Nanobody substitutions against a bacterial cupin type-2 domain-containing protein

The target is a bacterial cupin type-2 domain-containing protein, with this sequence: MIADDFLKLDEADEAARLQASDNLFHVLFKRDDFSMELFAPRGTDTQTPHTQDEVYVISSGQSQFLRGDQVVSVRAGDALFVPAGMVHRFFDFSDDFRTWVIFFGPEGGCK

The starting nanobody, numbered sequentially along its chain, is: EVQLVESGGGVVQPGGSLRLSCVASRIDLKDRIMAWYRQTPGNQRDWLATITGVGPASYADSVKGRFTVSRDNAKNTVYLQMNSLRPEDTALYYCRDLDGDYWGQGTLVTVSS

In silico complex, binder last:
Amino acid sequence: MIADDFLKLDEADEAARLQASDNLFHVLFKRDDFSMELFAPRGTDTQTPHTQDEVYVISSGQSQFLRGDQVVSVRAGDALFVPAGMVHRFFDFSDDFRTWVIFFGPEGGCK
Amino acid sequence: EVQLVESGGGVVQPGGSLRLSCVASRIDLKDRIMAWYRQTPGNQRDWLATITGVGPASYADSVKGRFTVSRDNAKNTVYLQMNSLRPEDTALYYCRDLDGDYWGQGTLVTVSS
Repeated sequence: MIADDFLKLDEADEAARLQASDNLFHVLFKRDDFSMELFAPRGTDTQTPHTQDEVYVISSGQSQFLRGDQVVSVRAGDALFVPAGMVHRFFDFSDDFRTWVIFFGPEGGCK
Repeated sequence: EVQLVESGGGVVQPGGSLRLSCVASRIDLKDRIMAWYRQTPGNQRDWLATITGVGPASYADSVKGRFTVSRDNAKNTVYLQMNSLRPEDTALYYCRDLDGDYWGQGTLVTVSS
């Protein structure tokens, strides 16, 4: 079901599969403490802080992004880092908003 | 049945201050990310400020240093303290629960001499 190897993840194909589903995200790759998802929120982003460090790489659209006490605007091509345990949210995102999500490292984050 | 009710709007002179309140019913605001927005006729709602469940707050550049968001979980209420008000701050002000995407009906603030 979830791949533990790949040469290429095709963003356009995976976005189409995600859009055709009822899911907001698909886990596309998982290997030990590393995983990769495509995320396309609808309505509200209600996520809770994650136990691993994570990187977002915006693939489509635009959004506001909250991390702790900071808010920034992001668009396709931008990258975001979120330390493990930190409160974060996408909000006021465009209808076509999508992002890669990469989780990595130990619970509680890298040192 | 969830309701957010803003209050505290009114008419104030430039340079004045107002404190807006947002009281929630049928939802516990504890741990929720809450936000304030404002809207002028014919325009989209503009984000102003966000406060997380644990207390950190963020502000749009246009209001940074003049507006302060706070919360009182015991009263199930979020506040927006607005200082140094300008005519450009005239708008309908909304409270929003970012987690549940609930909005209040708004409270009107008019800054006019």

Every structure here is modelled, and every effect on binding is a computational judgment of that model, not a measurement.

The first mutant, T52->S + P56->D in CDR2, is predicted to weaken binding. Neither it nor the starting nanobody settles into a reliable position on the target, so there are no contacts to compare. Serine removes a methyl group, and aspartate trades a rigid ring for a negative charge, but the structures do not say which matters. The starting design remains the parent sequence, the best so far and the one on which new substitutions are made.

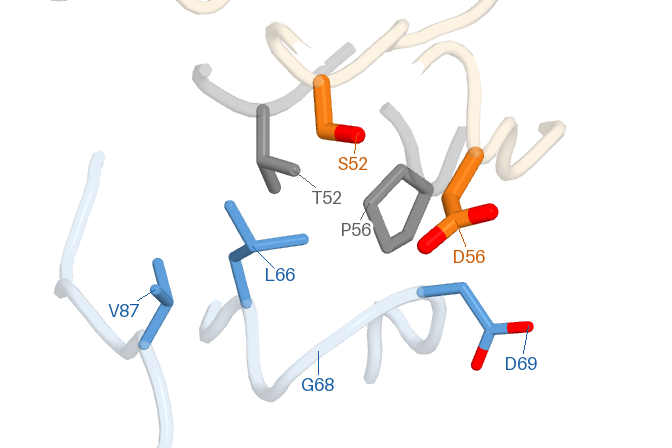
T52->S + P56->D near target L66, G68, D69 and V87, with old side chains in gray, new ones in orange and target residues in blue. Here and below, any dashes link polar atoms that lie close in one sampled model; the text counts only contacts that most of the models share.

With I33->Y in CDR1 and L98->P in CDR3, predicted affinity is lower than that of the parent sequence. One substitution adds a large aromatic ring, while the other constrains the backbone and removes its amide hydrogen. The placement on the target is again uncertain, so the loss cannot be traced to a contact. Neither substitution is kept.

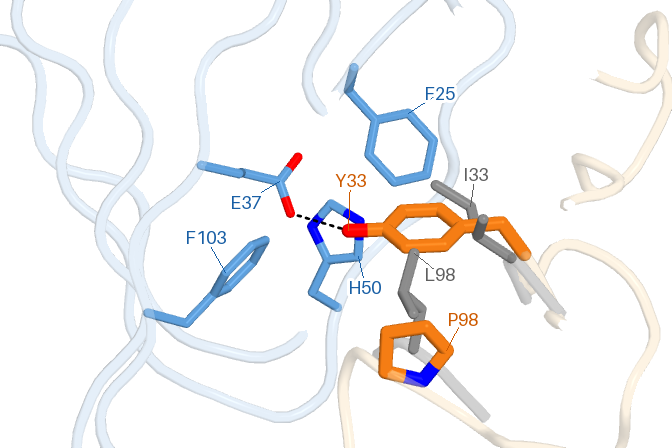
I33->Y + L98->P, with the old binder laid onto the new pose, alongside target F25, E37, H50 and F103.

I33->V + T52->S also scores below the parent sequence. These are conservative substitutions, each shortening a side chain by one carbon. Less nonpolar surface may leave the nanobody less to bury, but with no dependable binding mode that is only a guess. The parent sequence is unchanged.

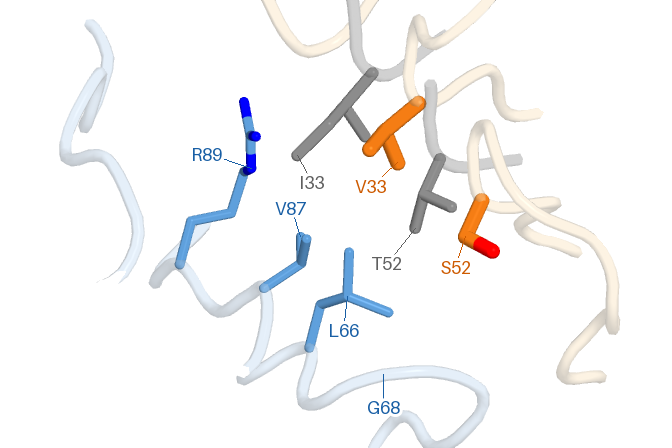
I33->V + T52->S with target L66, G68, V87 and R89.

D28->T in CDR1 + L98->F in CDR3 is predicted to strengthen binding, and a well-defined complex appears. The nanobody's new F98 lies against F91, on a strand of the target, while its T28 makes no consistent contact. Two aromatic rings can bury a good deal of surface between them, so F98 is the more obvious explanation, though an indirect effect of removing the charge at position 28 cannot be excluded. Both substitutions enter the parent sequence.

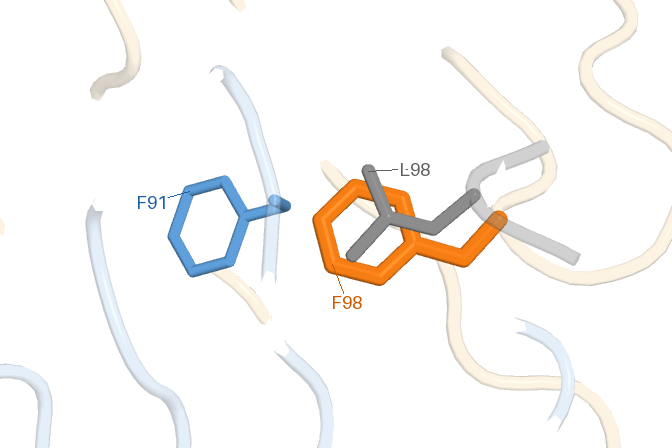
L98->F with target F91.

The CDR3 mutant R96->P + F98->Y is predicted to destabilize the complex severely. In the parent sequence, R96 forms a salt bridge with D92 in a target loop, right beside the contact between F98 and target F91. Proline cannot make that bridge and may distort CDR3, while tyrosine brings a hydroxyl to a nonpolar contact. The model no longer places the nanobody with confidence, and either substitution could be responsible. Both are discarded.

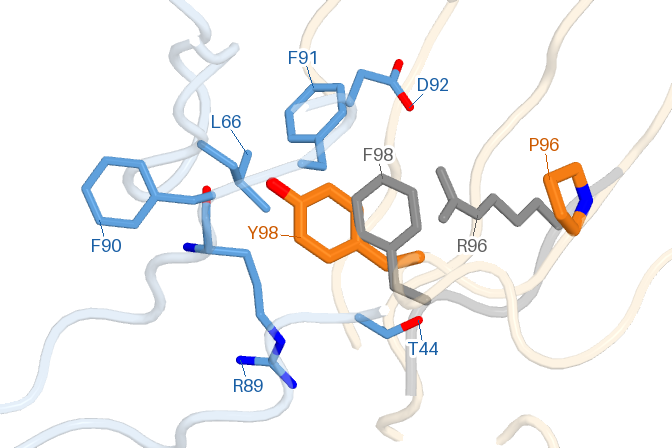
R96->P + F98->Y, laid onto the earlier pose, with target T44, L66, R89, F91 and D92.

For I33->Y + D99->I, predicted binding is much weaker, and the defined binding mode is lost. The nanobody's I33 had been nestled against target L66, V87 and R89, and its D99 had formed a salt bridge with that same arginine. An arginine offers both an aliphatic stem to pack against and a charged tip to pair with, and the parent sequence has a suitable partner for each part. This mutant plausibly crowds the packing site while removing the countercharge, and it is dropped.

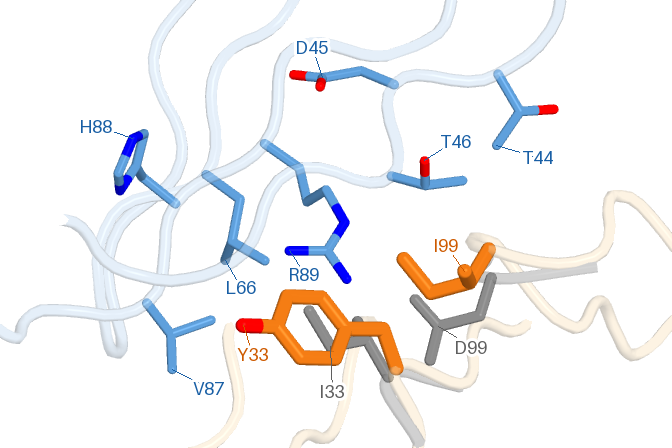
I33->Y + D99->I, laid onto the earlier pose, with target T44, T46, L66, V87 and R89.

S58->G in CDR2 + R96->Q scores far below the parent sequence, again without a reliable placement. Glycine removes the small side chain that rested on target D69 and Q70, and makes the backbone more flexible. Glutamine can still donate hydrogen bonds but has no charge to offer target D92. Both mutants that replace R96 have fared badly, which suggests its salt bridge matters, although each carries a second substitution. S58 and R96 stay.

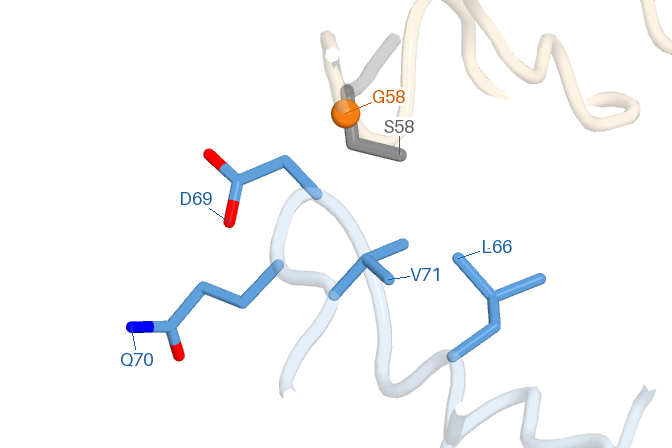
S58->G, laid onto the earlier pose, with target L66, D69, Q70 and V71.

V54->E + S58->A, both in CDR2, is predicted to strengthen binding substantially. The nanobody's A58 keeps the contacts that serine made with target D69 and Q70 and adds one with V71. A methyl group may fit against this strand more comfortably than a hydroxyl, which must shed water to be buried. Position 54 has no persistent target contact as either valine or glutamate, so any contribution from it is not evident in the contacts. The pair becomes part of the parent sequence, with the credit undivided.

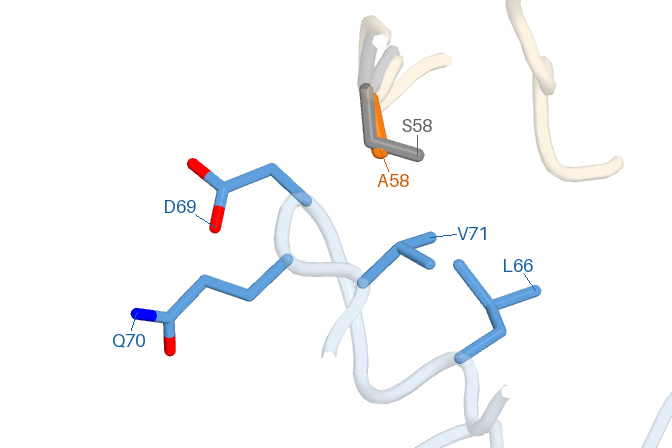
S58->A with target L66, D69, Q70 and V71.

A57->V in CDR2 + D101->I in CDR3 gives a much lower predicted affinity and an uncertain placement. In the parent sequence, A57 only grazes target D69, and D101 rests against T44 in a target loop. Both replacements are hydrophobic and branched close to the backbone, so they might alter the loop shapes or suit these polar neighbours poorly. Such modest contacts do not readily explain so large a loss. Neither substitution is retained.

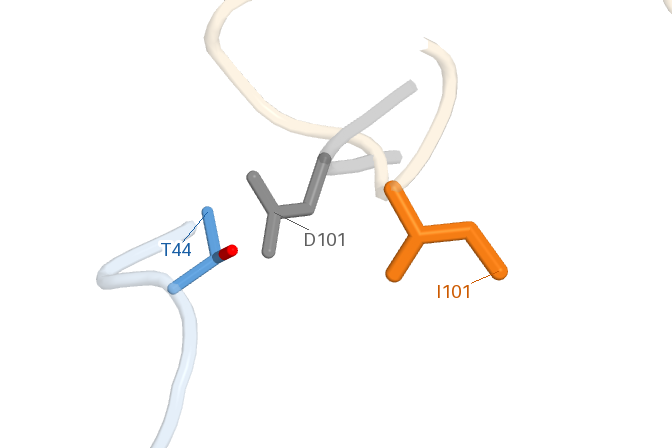
D101->I with target T44.

I33->F + P56->G is predicted to weaken binding, though the complex stays defined. The nanobody's F33 touches the same target residues as isoleucine did, L66, V87 and R89, so the larger ring finds no new partner. G56 gives up the contact that proline made with target D69. Nearby, the nanobody's T50 loses target L66, and its A58 loses target Q70 and V71. CDR2 seems to have loosened, whether because glycine makes it more flexible or because phenylalanine pushes it away. The parent sequence stands.

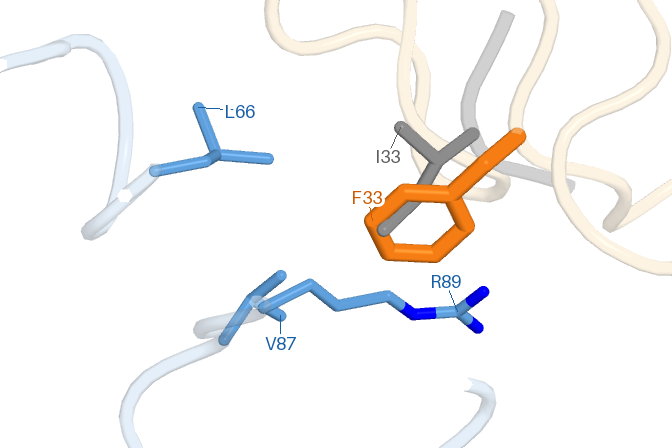
I33->F with target L66, V87 and R89.

With F98->L + D99->E, predicted binding is weaker, even though both CDR3 interactions survive. L98 still lies against target F91, and E99 keeps the salt bridge with target R89 while adding a backbone hydrogen bond to target T44. Leucine may cover the aromatic ring less well, or the longer glutamate may pair less neatly with the arginine. The contacts alone do not explain the decline, and an extra hydrogen bond evidently does not guarantee a better design. F98 and D99 are kept.

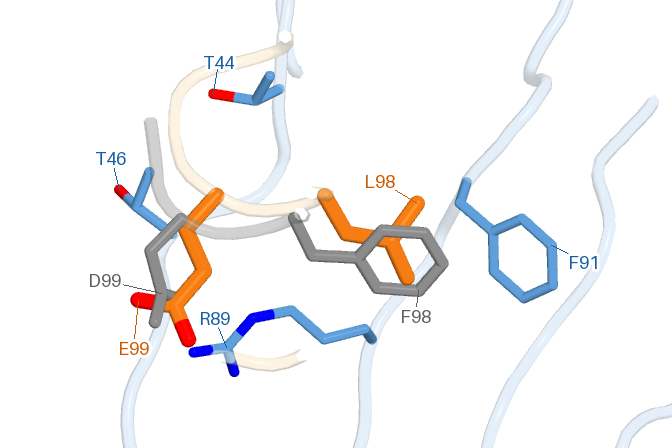
F98->L + D99->E with target T44, T46, R89 and F91.

T50->V in CDR2 + F98->W is predicted to destabilize the complex markedly, leaving no trustworthy binding mode. The nanobody's T50 had been in contact with target L66, and valine is nearly the same shape, with a methyl in place of the hydroxyl. Tryptophan is the larger change and may not fit where phenylalanine met target F91, but a role for the threonine hydroxyl cannot be ruled out. The mutant is set aside.

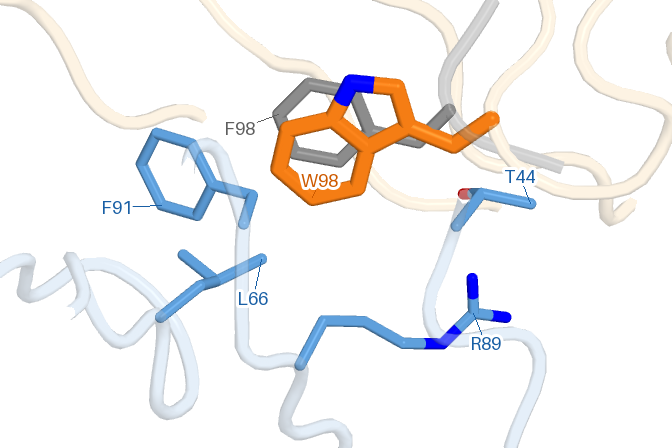
F98->W with target T44, L66, R89 and F91.

P56->F + F98->G scores well below the parent sequence, and its position on the target is likewise unresolved. Glycine leaves no side chain to meet target F91, which could be enough to account for the loss. The mutant therefore says little about whether an aromatic ring can replace the nanobody's P56 beside target D69. Neither substitution goes forward.

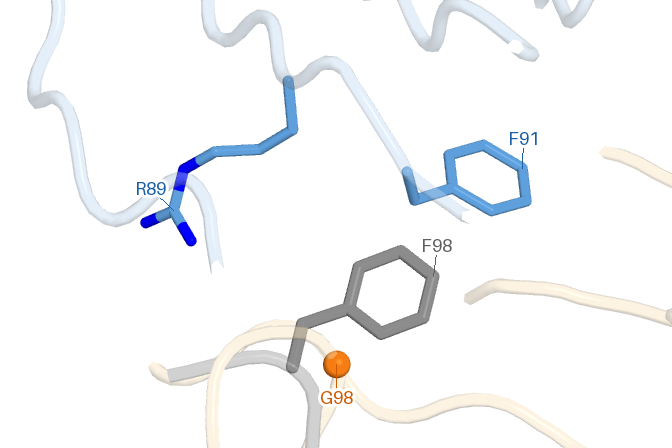
F98->G, laid onto the earlier pose, with target R89 and F91.

For M34->T in CDR1 + P56->Y, predicted affinity is much higher. Where proline touched only target D69, Y56 spreads across G68, D69, M86 and V87, residues from two target loops. Tyrosine suits such a mixed surface, with a broad ring for the nonpolar groups and a hydroxyl that tolerates polar surroundings. The rest of the interface adjusts as well: the nanobody's T52 and E54 now reach target V87, and F98 gains a backbone hydrogen bond to target T44, while A58 lets go of target V71. Position 34 makes no lasting target contact before or after, so Y56 is the likelier source of the gain, though T34 could act through the nanobody's own fold. Both join the parent sequence.

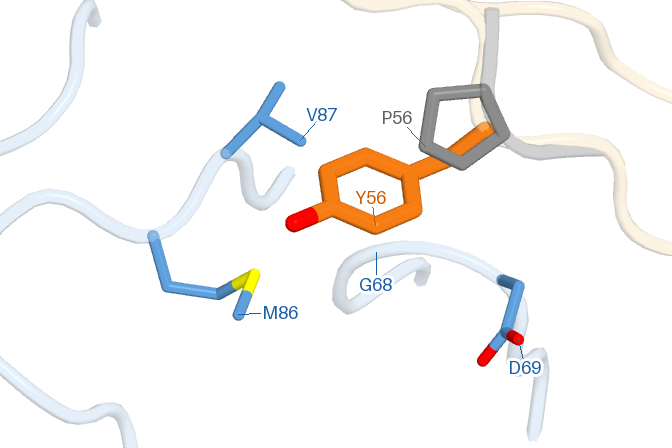
P56->Y with target G68, D69, M86 and V87.

T52->F + D99->I is predicted to weaken binding sharply, and the nanobody docks in a different arrangement. T52 had touched only target V87, whereas F52 contacts L66, V87 and R89. The nanobody's I99 lies against target F91, and the salt bridge that aspartate made with target R89 is gone. The new hydrophobic contacts apparently do not make up for the lost charge pair and the altered fit. D99->I has now appeared in two mutants with large predicted losses, and the parent sequence is retained.

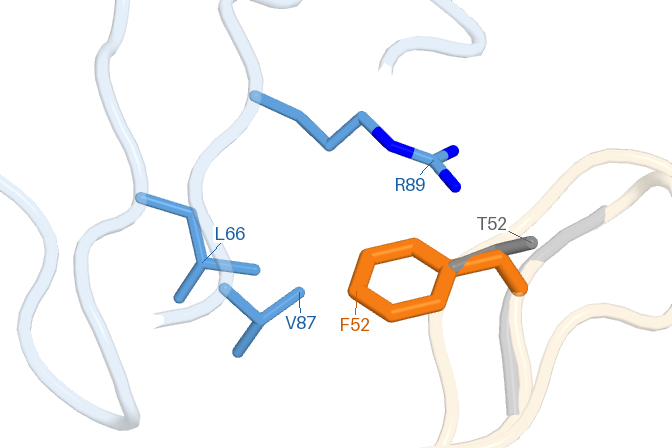
T52->F, with the old binder laid onto the new pose, alongside target L66, V87 and R89.

With A57->P + A58->S, predicted binding is far weaker. P57 only brushes target D69, as alanine did, and S58 forms hydrogen bonds to the backbone of target D69 and Q70. The cost seems to fall next door, where the nanobody's Y56 loses target M86 and V87. Either the proline's constraint or the serine's new bonds may shift CDR2 enough to pull the tyrosine off that nonpolar patch. Both alanines stay.

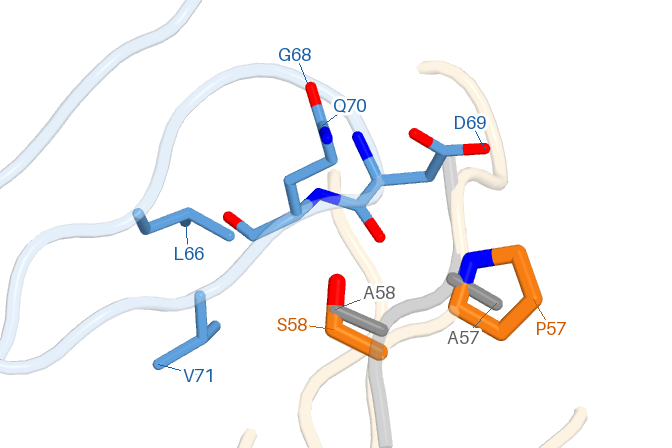
A57->P + A58->S with target L66, G68, D69, Q70 and V71.

F98->S + D99->T is predicted to destabilize the complex greatly, and no convincing binding mode remains. In the parent sequence, these two residues supply the packing against target F91, the backbone hydrogen bond to target T44 and the salt bridge with target R89. Small, neutral hydroxyl side chains offer neither the ring nor the charge, which probably deprives CDR3 of two anchors at once. This mutant is not carried forward.

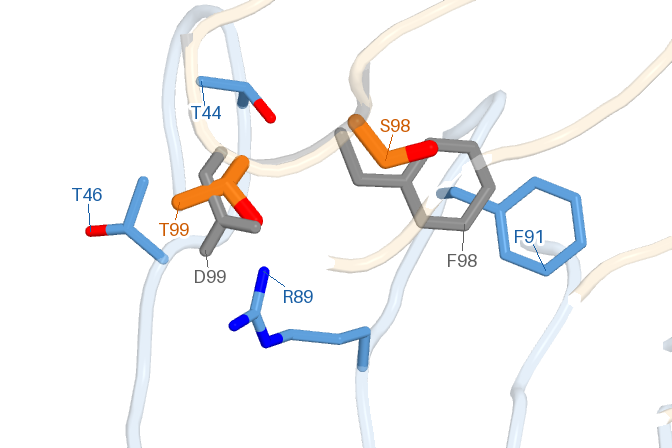
F98->S + D99->T, laid onto the earlier pose, with target T44, T46, R89 and F91.

The best design overall carries D28->T + M34->T + V54->E + P56->Y + S58->A + L98->F, with a confidently modelled interface and much stronger predicted binding than the start. Its sequence is: EVQLVESGGGVVQPGGSLRLSCVASRITLKDRITAWYRQTPGNQRDWLATITGEGYAAYADSVKGRFTVSRDNAKNTVYLQMNSLRPEDTALYYCRDFDGDYWGQGTLVTVSS

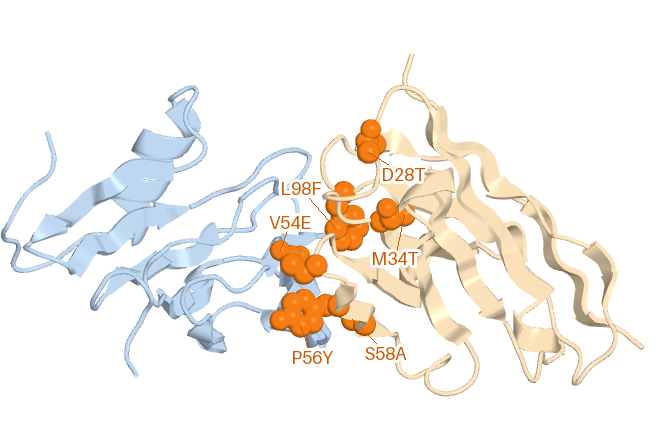
The final complex, with the target in pale blue, the nanobody in pale orange and the side chains that differ from the start as orange spheres.

For this target, the predictions favor nonpolar packing on the strand residues L66, V71 and F91, flanked by complementary charges. In CDR3 that means phenylalanine at 98 against target F91, arginine at 96 for target D92 and aspartate at 99 for target R89, with D101 resting on target T44. In CDR2 they favor tyrosine at 56 across target G68, D69, M86 and V87, and alanines at 57 and 58, the latter against target D69 and Q70. Compact side chains fill in between, with the nanobody's I33 on target L66 and R89, its T50 on target L66, and its T52, joined by E54, on target V87. The framework also takes part, through a hydrogen bond from Y37 to target D92 and the packing of W47 on target V71 and F91, though neither position was varied.

The predictions disfavor mutants that remove either salt bridge, replace F98 with something smaller, larger or more polar, put aromatic bulk at 33 or 52, or introduce glycine or proline into the contacting loops. Since every substitution came with a partner, these preferences are inferred from pairs. Across them, keeping the aromatic packing and both charge pairs in place appears to count for more than adding a hydrogen bond.